Interviewer: Our starting design is an antibody Fv against the J domain of the co-chaperone HscB homolog from Bordetella bronchiseptica.

The target: DHFSLFGLPTRFALDPVQLEQAWRAVAARVHPDRYATASAAERRVAMQWAARANEAYRQLRDPMLRARYLCEQAG

The starting design: VH: QVQLVQSGAEVKKPGASVKVSCKAFGYTFTDFFIHWVRQAPGQGLEWVGWIYPGDGDTNYAQKFQGRVTMTRDTSISTAYMELSRLRSDDTAVYYCARDAINLGGLAIWGQGTMVTVSS VL: DIQMTQSPSSVSASVGDRVTIACRASESISNELNWYQQRPGKAPQLLIYAASNLQSGVPSRFSGSGSGTDFTLTINSLQPEDFATYYCQQSDLFRSTFGGGTKLEIK

Predicted complex (target, then binder):
Amino acid sequence: DHFSLFGLPTRFALDPVQLEQAWRAVAARVHPDRYATASAAERRVAMQWAARANEAYRQLRDPMLRARYLCEQAG
Amino acid sequence: QVQLVQSGAEVKKPGASVKVSCKAFGYTFTDFFIHWVRQAPGQGLEWVGWIYPGDGDTNYAQKFQGRVTMTRDTSISTAYMELSRLRSDDTAVYYCARDAINLGGLAIWGQGTMVTVSS
Amino acid sequence: DIQMTQSPSSVSASVGDRVTIACRASESISNELNWYQQRPGKAPQLLIYAASNLQSGVPSRFSGSGSGTDFTLTINSLQPEDFATYYCQQSDLFRSTFGGGTKLEIK
């Protein structure tokens, strides 16, 4: 889930600083500059992970979106 | 209780192939890379490659290009590594490990599978 | 590929000692360096990620430092369970290189 992407427990309470640090770590790993000379397949996977990380960050950084996400995960 | 559980030890002759399995528990299998790392007796760790179970894409260390194939079966949350044209120096413990994406490191490891290649 | 040179290859130390293990990359890898502990017969365990961040559950006597090409793992006040082999690993999202390992033995 979105929380596991960032190494966080799946719960509403979270530390925004910890979340941002985790997101920055993922973003740095997938940054286009790192893959300028990579294969097309590797660039595509990096772009997919970048998109997943950005969407997960967006969903978790906003308390209302986070609450909605948790409700949807629970059913 | 995230864990990776690997298939049992194998004994093979030179020239044969071996296929090691790695079953994932406690997380969404298609969301994380699975890496394979081997360790010959008394030696260090050697990266073999990865598979992304979400779409089946792979990347292999140059040393193993042409001899290794990594696959997965998403219906049973299982990754596989097959190594062909075995030689005695392929004798090693083979580990699968999950990439902790935000960490850049391998936080979850299988227990290892001993593959012995002998005449 | 990036070469990772780990030193020393082995070290003897006593419980309570402070030990420093070095890892050097053949080119700058920024902070993309991990440290692992491996006890005999066991799978490696992640200790440090991104050069200096302590993995959850790892005792605070372990610390990592460095960036660029030169990295250090420090173990303060060695405990009996710390006698193991330690590996550094350069990794980006796709490829990885391990150092040769440092065996930490009881004196």
């Amino acid at each position: 889930d979105h929380f596991s992407l960032f190494g966080l427990p799946t719960r509403f309470a979270l530390d925004p600083v910890q979340l941002e640090q985790a997101w920055r770590a993922v973003a740095a790993r997938v940054h286009p500059d790192r893959y300028a000379t990579a294969s097309a397949a590797e660039r595509r996977v990096a772009m997919q992970w970048a998109a997943r990380a950005n969407e997960a960050y967006r969903q978790l950084r906003d308390p209302m979106l986070r609450a909605r996400y948790l409700c949807e995960q629970a059913g | 209780q995230v864990q990776l559980v690997q298939s049992g030890a194998e004994v093979k002759k030179p020239g044969a192939s071996v296929k090691v399995s790695c079953k994932a528990f406690g997380y969404t299998f298609t969301d994380f890379f699975i890496h394979w790392v081997r360790q010959a007796p008394g030696q260090g760790l050697e990266w073999v490659g990865w598979i992304y179970p979400g779409d089946g894409d792979t990347n292999y260390a140059q040393k193993f290009q042409g001899r290794v194939t990594m696959t997965r079966d998403t219906s049973i949350s299982t990754a596989y590594m097959e190594l062909s044209r075995l030689r005695s120096d392929d004798t090693a413990v083979y580990y699968c490990a999950r990439d902790a994406i935000n960490l850049g490191g391998l936080a979850i490891w299988g227990q290892g599978t001993m593959v012995t290649v002998s005449s | 590929d990036i070469q990772m040179t780990q030193s020393p290859s082995s070290v003897s130390a006593s419980v309570g000692d402070r030990v420093t293990i070095a890892c050097r990359a053949s080119e700058s890898i920024s902070n993309e360096l991990n440290w692992y502990q491996q006890r005999p017969g066991k799978a490696p365990q992640l200790l440090i990620y991104a050069a200096s961040n302590l993995q959850s559950g790892v005792p605070s006597r372990f610390s990592g430092s460095g960036s660029g090409t030169d990295f250090t793992l420090t173990i303060n006040s060695l405990q009996p369970e710390d006698f193991a082999t330690y590996y550094c690993q350069q990794s980006d999202l796709f490829r990885s290189t391990f150092g040769g390992g440092t065996k930490l033995e009881i004196k």

How does it sit?

Designer: Every structure and binding outcome here is computed rather than measured. Numbering runs sequentially along each chain. Heavy-chain Phe33, Tyr52 and Ile101 gather around target Trp49, while light-chain Leu93 and Phe94 rest against target Tyr35. Heavy-chain Asp57 and Asp99 form salt bridges with target Arg44 and Arg29 respectively, and light-chain Glu32 pairs with target Arg34.

Interviewer: Is heavy-chain Y52H+N102K likely to harm binding?

Designer: Yes, it is predicted to be harmful. In the parent sequence, our best so far, Tyr52 lies against target Trp49, and Asn102 hydrogen-bonds to the backbone of target Phe6. The variant cannot be placed reliably, so its contacts are unknown, and either swap could be responsible.

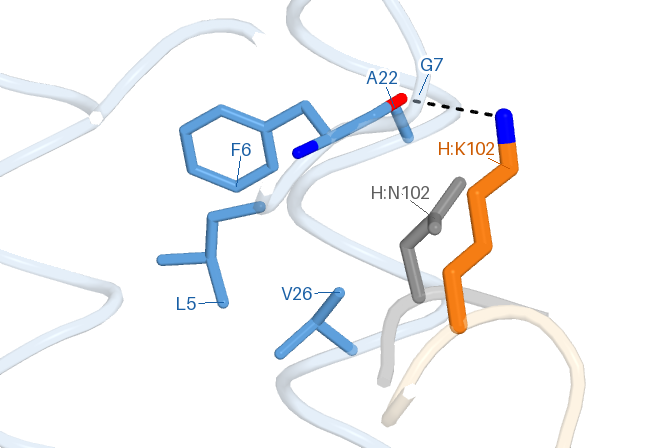
Heavy-chain N102K near target Leu5, Phe6 and Gly7, with the old side chain gray, the new one orange and target residues blue. The close-ups each come from a single predicted structure, whose polar contacts are dashed; the discussion ignores those that don't recur across predictions.

Interviewer: Would heavy-chain I101F improve our hit?

Designer: No, it is a predicted setback. Ile101, in CDR-H3, touches target Leu5 and Trp49 and makes a backbone hydrogen bond to target Arg29. Phenylalanine is also hydrophobic, but no dependable pose emerges. Its larger ring may be hard to accommodate with the rest of this interface unchanged.

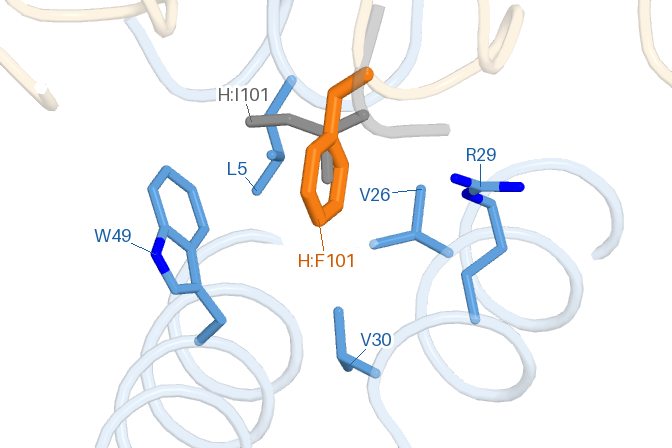
Heavy-chain I101F with target Leu5, Arg29 and Trp49.

Interviewer: What does heavy-chain I101F + light-chain F94V do to binding?

Designer: Predicted binding becomes stronger, and this is the new parent sequence. Phe101 keeps isoleucine's contacts and adds target Val26, Val30 and Ala53, a hydrophobic patch on the helices. Val94 retains target Tyr35, Glu42 and Val45 and adds Ala46. Heavy-chain Asp55 gains a salt bridge to target Arg52, while Asp57 loses its own.

Only F94V separates this from the previous round, so I infer that the smaller side chain lets the Fv settle where Phe101 fits.

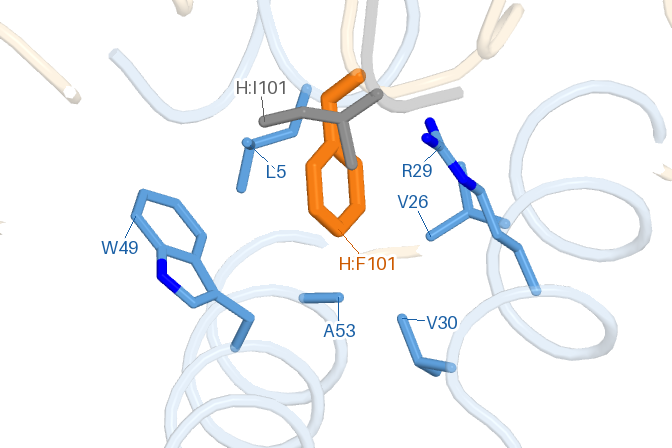
Heavy-chain I101F among target Leu5, Val26, Val30, Trp49 and Ala53.

Interviewer: Would heavy-chain D99G bind better or worse than the parent sequence?

Designer: Far worse, by prediction. Asp99 forms a salt bridge with target Arg29, which glycine cannot make, and the variant has no trustworthy pose. The cause could be the missing charge or a more flexible CDR-H3.

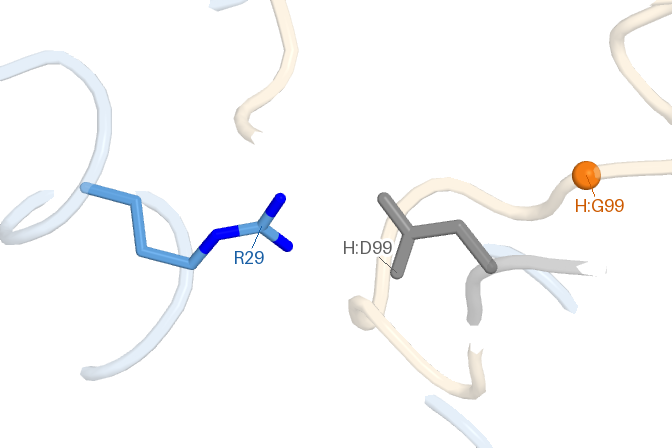
Heavy-chain D99G beside target Arg29.

Interviewer: Is light-chain I29V+V94F likely to hurt?

Designer: Yes, it is expected to hurt badly. Ile29 makes a backbone hydrogen bond to target Arg34, and Val94 nestles between target Tyr35 and Ala46. The new contacts are uncertain. Restoring Phe94 alongside heavy-chain Phe101 recreates the second round's unfavorable pairing, though I29V may contribute.

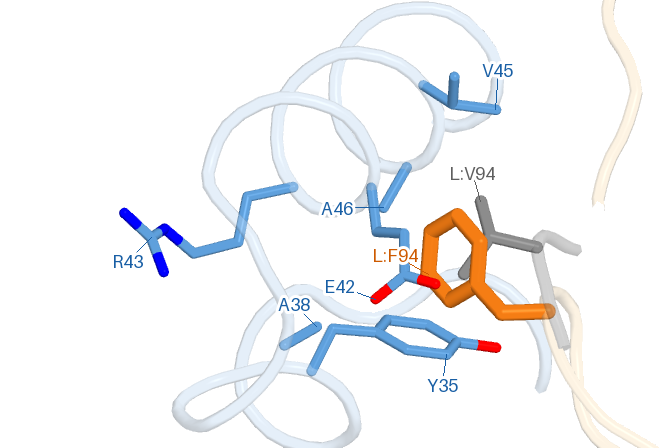
Light-chain V94F with target Tyr35, Glu42, Val45 and Ala46.

Interviewer: Would moving to heavy-chain D31A + light-chain L93E be an improvement?

Designer: No, the prediction is a large setback. Asp31 contacts target Asp1 and Ser4, while Leu93 lies against target Arg29, Val30, Tyr35 and Ala46. No convincing pose results. Glutamate would bring charge into a mostly nonpolar spot, and alanine removes a polar side chain, so both are plausible costs.

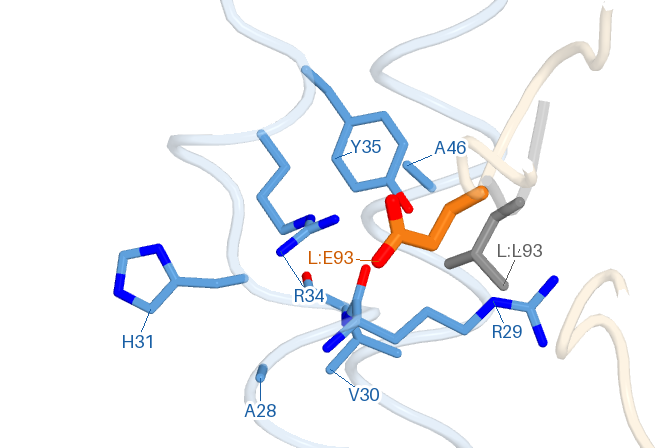
Light-chain L93E, overlaid on the parent sequence's pose, near target Val30, Tyr35 and Ala46.

Interviewer: What follows from heavy-chain G104L + light-chain V94F?

Designer: Modelled binding becomes much weaker. Gly104 only grazes target Arg29, and there may be no room for leucine. Phe94 again replaces the compact valine beside target Tyr35. Crowding is a reasonable guess, but there is no reliable structure to confirm it.

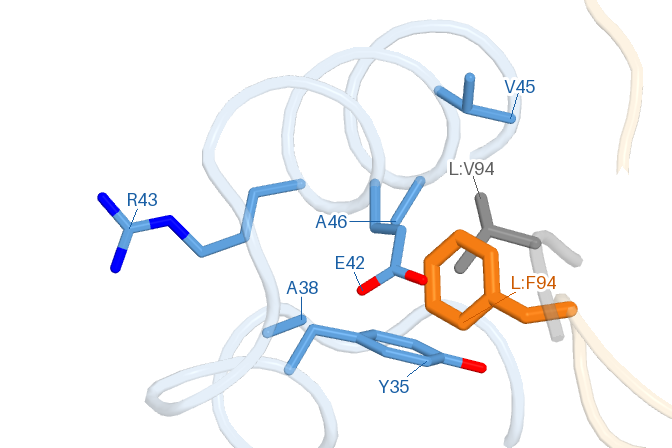
Light-chain V94F beside target Tyr35, Glu42 and Val45.

Interviewer: Does heavy-chain N102G + light-chain I29V come out better or worse?

Designer: Much worse in predicted binding. Asn102 touches target Phe6 and bonds to its backbone, while Ile29 has its backbone bond to target Arg34. Both swaps trim side chains that may shape their loops, but the variant's placement is too uncertain to tell.

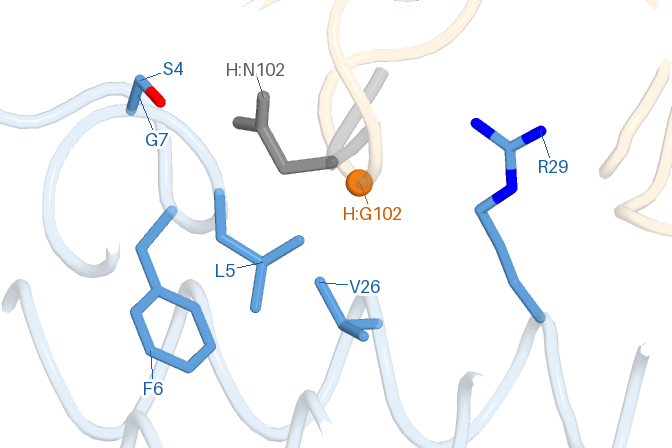
Heavy-chain N102G near target Leu5, Phe6 and Gly7.

Interviewer: Is heavy-chain Y52F+F101K likely to be harmful?

Designer: Yes, very harmful in the prediction. Y52F keeps an aromatic ring for target Trp49, whereas F101K puts a charge where a ring fills the target's hydrophobic patch. Chemistry points toward the lysine, although neither swap is isolated and no clear pose emerges.

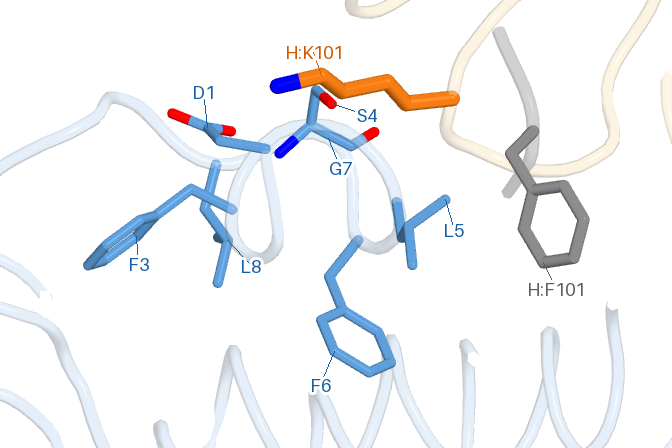
Heavy-chain F101K, overlaid on the parent sequence's pose, with target Ser4, Leu5 and Phe6.

Interviewer: Would heavy-chain D99R + light-chain D92L improve the design?

Designer: No, it is a major computed setback. Asp99 pairs with target Arg29, and Asp92 leans on target Tyr35. The new arrangement is unresolved, but removing two acids and adding an arginine probably suits the target's Arg29 and Arg34 poorly.

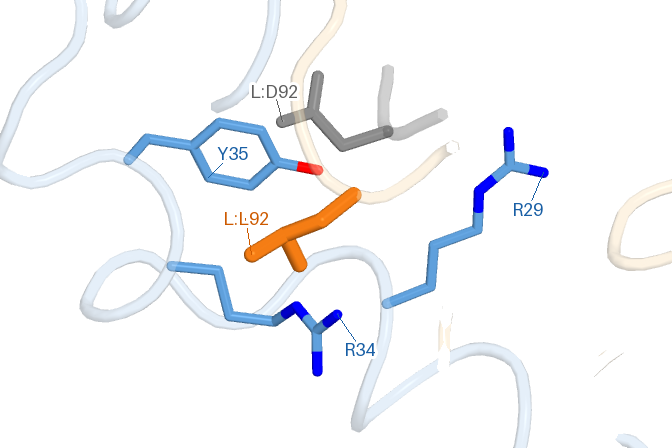
Light-chain D92L, overlaid on the parent sequence's pose, near target Arg29, Arg34 and Tyr35.

Interviewer: What consequence does heavy-chain F33L + light-chain V94I have?

Designer: Binding is predicted to weaken sharply. Phe33 meets target Trp49, and Val94 sits against target Tyr35 and Val45. Leucine gives up an aromatic face and isoleucine adds bulk. Either could spoil the fit, and the variant's contacts cannot be assigned.

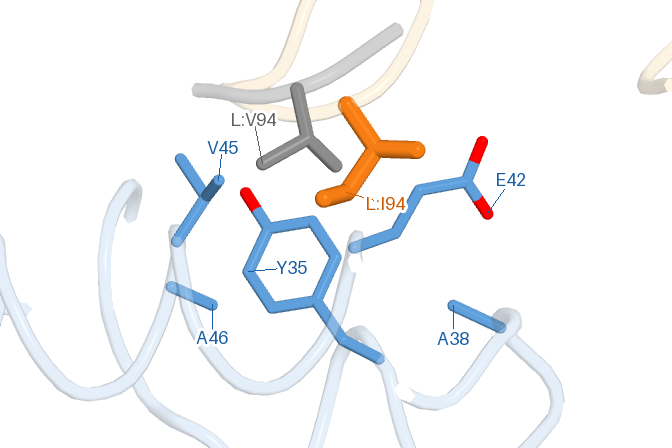
Light-chain V94I with target Tyr35, Val45 and Ala46.

Interviewer: Would heavy-chain F101K + light-chain R95E bind better or worse?

Designer: Far worse, as modelled, with no credible pose. Besides losing the Phe101 ring, it reverses the charge of Arg95, which hydrogen-bonds to target Thr37 and the backbone of target Arg34. A glutamate side chain cannot donate such bonds, so both losses may matter.

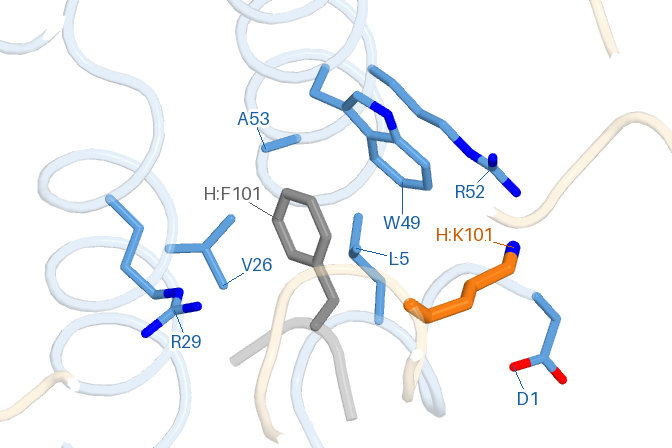
Heavy-chain F101K among target Leu5, Val26, Trp49 and Ala53.

Interviewer: Is heavy-chain N59H + light-chain E32D likely to damage binding?

Designer: No, it is predicted to help, and both swaps enter the parent sequence. His59 brushes target Glu42, as asparagine does, and also Val45. Glu32 bridges target Arg29 and Arg34, whereas the shorter Asp32 pairs only with Arg34. Light-chain Asn31 gains a hydrogen bond to that arginine, and light-chain Arg95 reaches target Glu42.

Meanwhile, heavy-chain Asp99 loses its salt bridge and Asn102 its bond to the target backbone, so neither interaction seems indispensable. A better fit around Arg34 may compensate, but neither swap can take the credit alone.

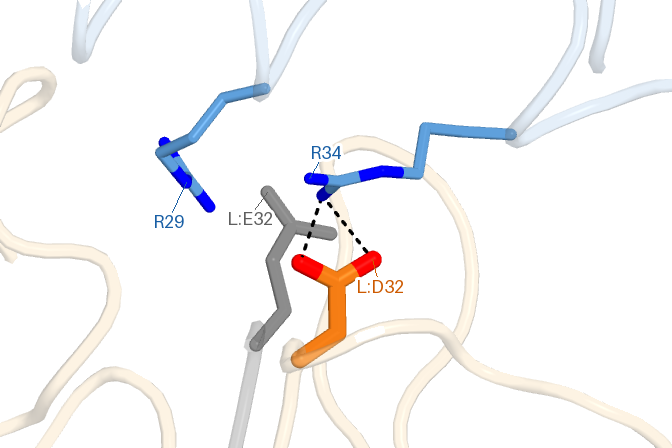
Light-chain E32D with target Arg29 and Arg34.

Interviewer: Would light-chain S30Y improve our hit?

Designer: Yes, it is a predicted improvement, and it joins the parent sequence. Ser30 touches and hydrogen-bonds to target Arg34. Tyrosine gives up the bond but keeps the contact, and light-chain Asp32 now also presses against Arg34. A broad ring plausibly covers arginine better than a small serine does.

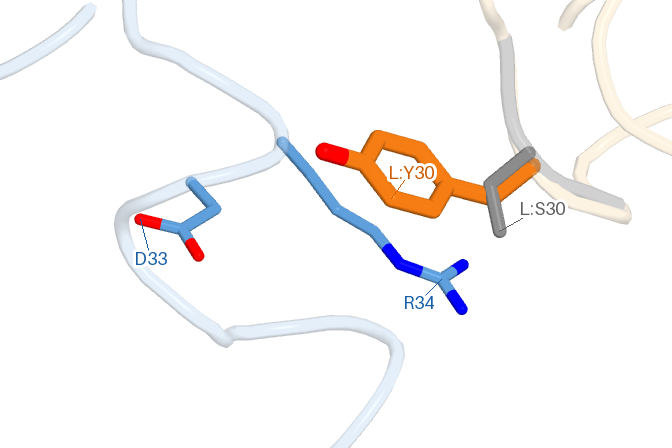
Light-chain S30Y beside target Asp33 and Arg34.

Interviewer: How does heavy-chain Y52H+D57N affect binding?

Designer: Computed binding becomes weaker. His52 still rests on target Trp49, while position 57 trades a glancing contact with Trp49 for one with target Arg52. Elsewhere, heavy-chain Phe32 and His59 gain packing, and Asp31 loses a backbone bond to target Ser4. The contacts give no clear explanation, though both variants carrying the smaller, more polar His52 fare worse.

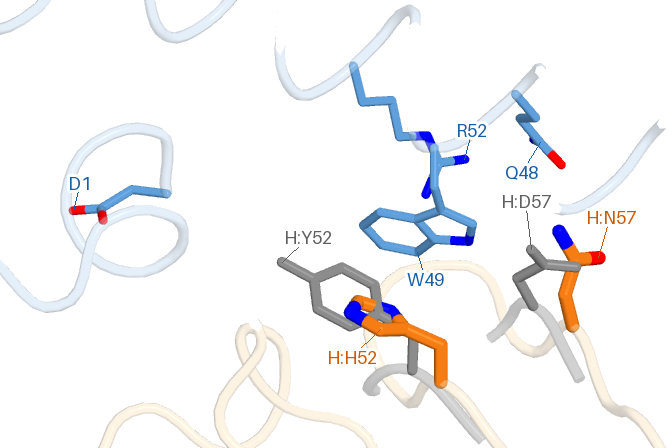
Heavy-chain Y52H+D57N near target Trp49 and Arg52.

Interviewer: Would heavy-chain D31K bind better or worse than the parent sequence?

Designer: Worse, according to the prediction. Asp31 sits near the like charge of target Asp1 while hydrogen-bonding to its backbone. Lysine replaces that bond with a salt bridge and adds a hydrogen bond to target Thr10, and heavy-chain Asp99 regains its bridge to target Arg29. These changes look favorable, so they do not explain the result.

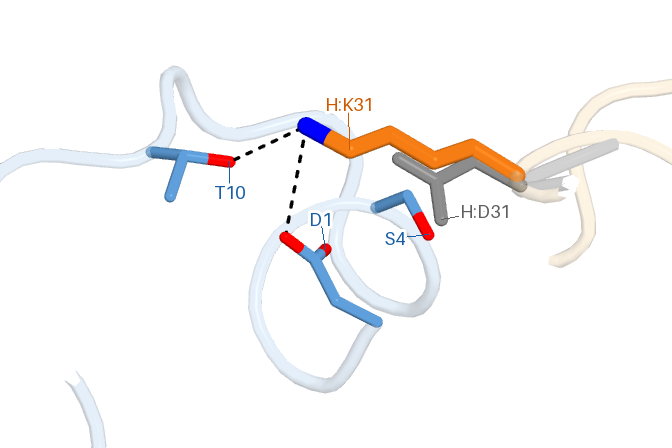
Heavy-chain D31K with target Asp1, Ser4 and Thr10.

Interviewer: Is light-chain N31W likely to be harmful?

Designer: Yes, harm is expected. Asn31 hydrogen-bonds to target Arg34. Tryptophan instead lies against target Ala28 and Arg34, and light-chain Asp32 loses its packing on that arginine. The bulky ring seems to disturb a useful polar arrangement.

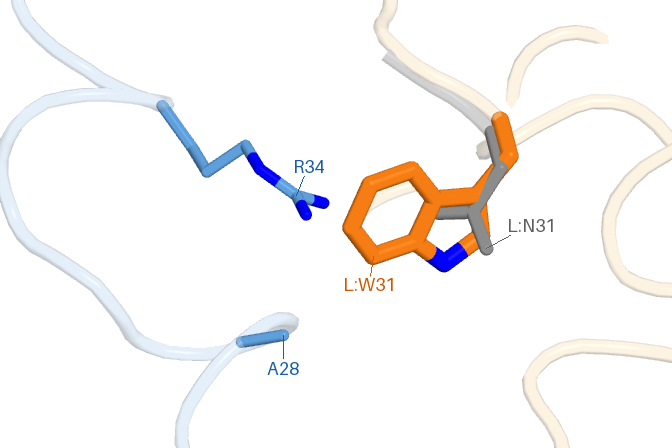
Light-chain N31W beside target Ala28 and Arg34.

Interviewer: Which design is best overall?

Designer: The one carrying heavy-chain N59H+I101F and light-chain S30Y+E32D+F94V. It is predicted to bind far better than the start, with moderate confidence in its modelled interface.

Its sequence: VH: QVQLVQSGAEVKKPGASVKVSCKAFGYTFTDFFIHWVRQAPGQGLEWVGWIYPGDGDTHYAQKFQGRVTMTRDTSISTAYMELSRLRSDDTAVYYCARDAFNLGGLAIWGQGTMVTVSS VL: DIQMTQSPSSVSASVGDRVTIACRASESIYNDLNWYQQRPGKAPQLLIYAASNLQSGVPSRFSGSGSGTDFTLTINSLQPEDFATYYCQQSDLVRSTFGGGTKLEIK

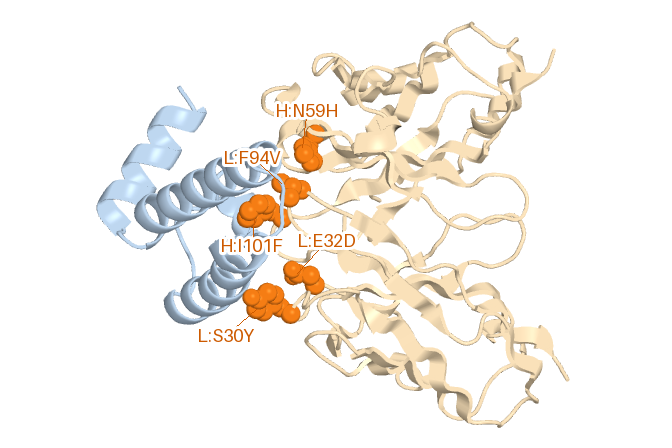
The whole final complex, with the target pale blue, the binder pale orange and side chains that differ from the start as orange spheres.

Interviewer: What does this target want from a binder?

Designer: The predictions favor aromatic rings around target Trp49: heavy-chain Phe33, Tyr52 and Phe101, the last also covering target Leu5, Val26, Val30 and Ala53. Phe101 is favored when paired with a small light-chain Val94, which joins the nonpolar Leu93 against target Tyr35.

Around target Arg34, they favor a ring at light-chain 30, a small hydrogen-bonding side chain at 31 and an acid at 32, with light-chain Arg95 donating bonds nearby. They also favor keeping heavy-chain Asp31 and Asp99, even though the latter's salt bridge comes and goes.

They disfavor bulk at light-chain 31 and 94 and, judging only from paired swaps, charge at heavy-chain 101 or light-chain 93.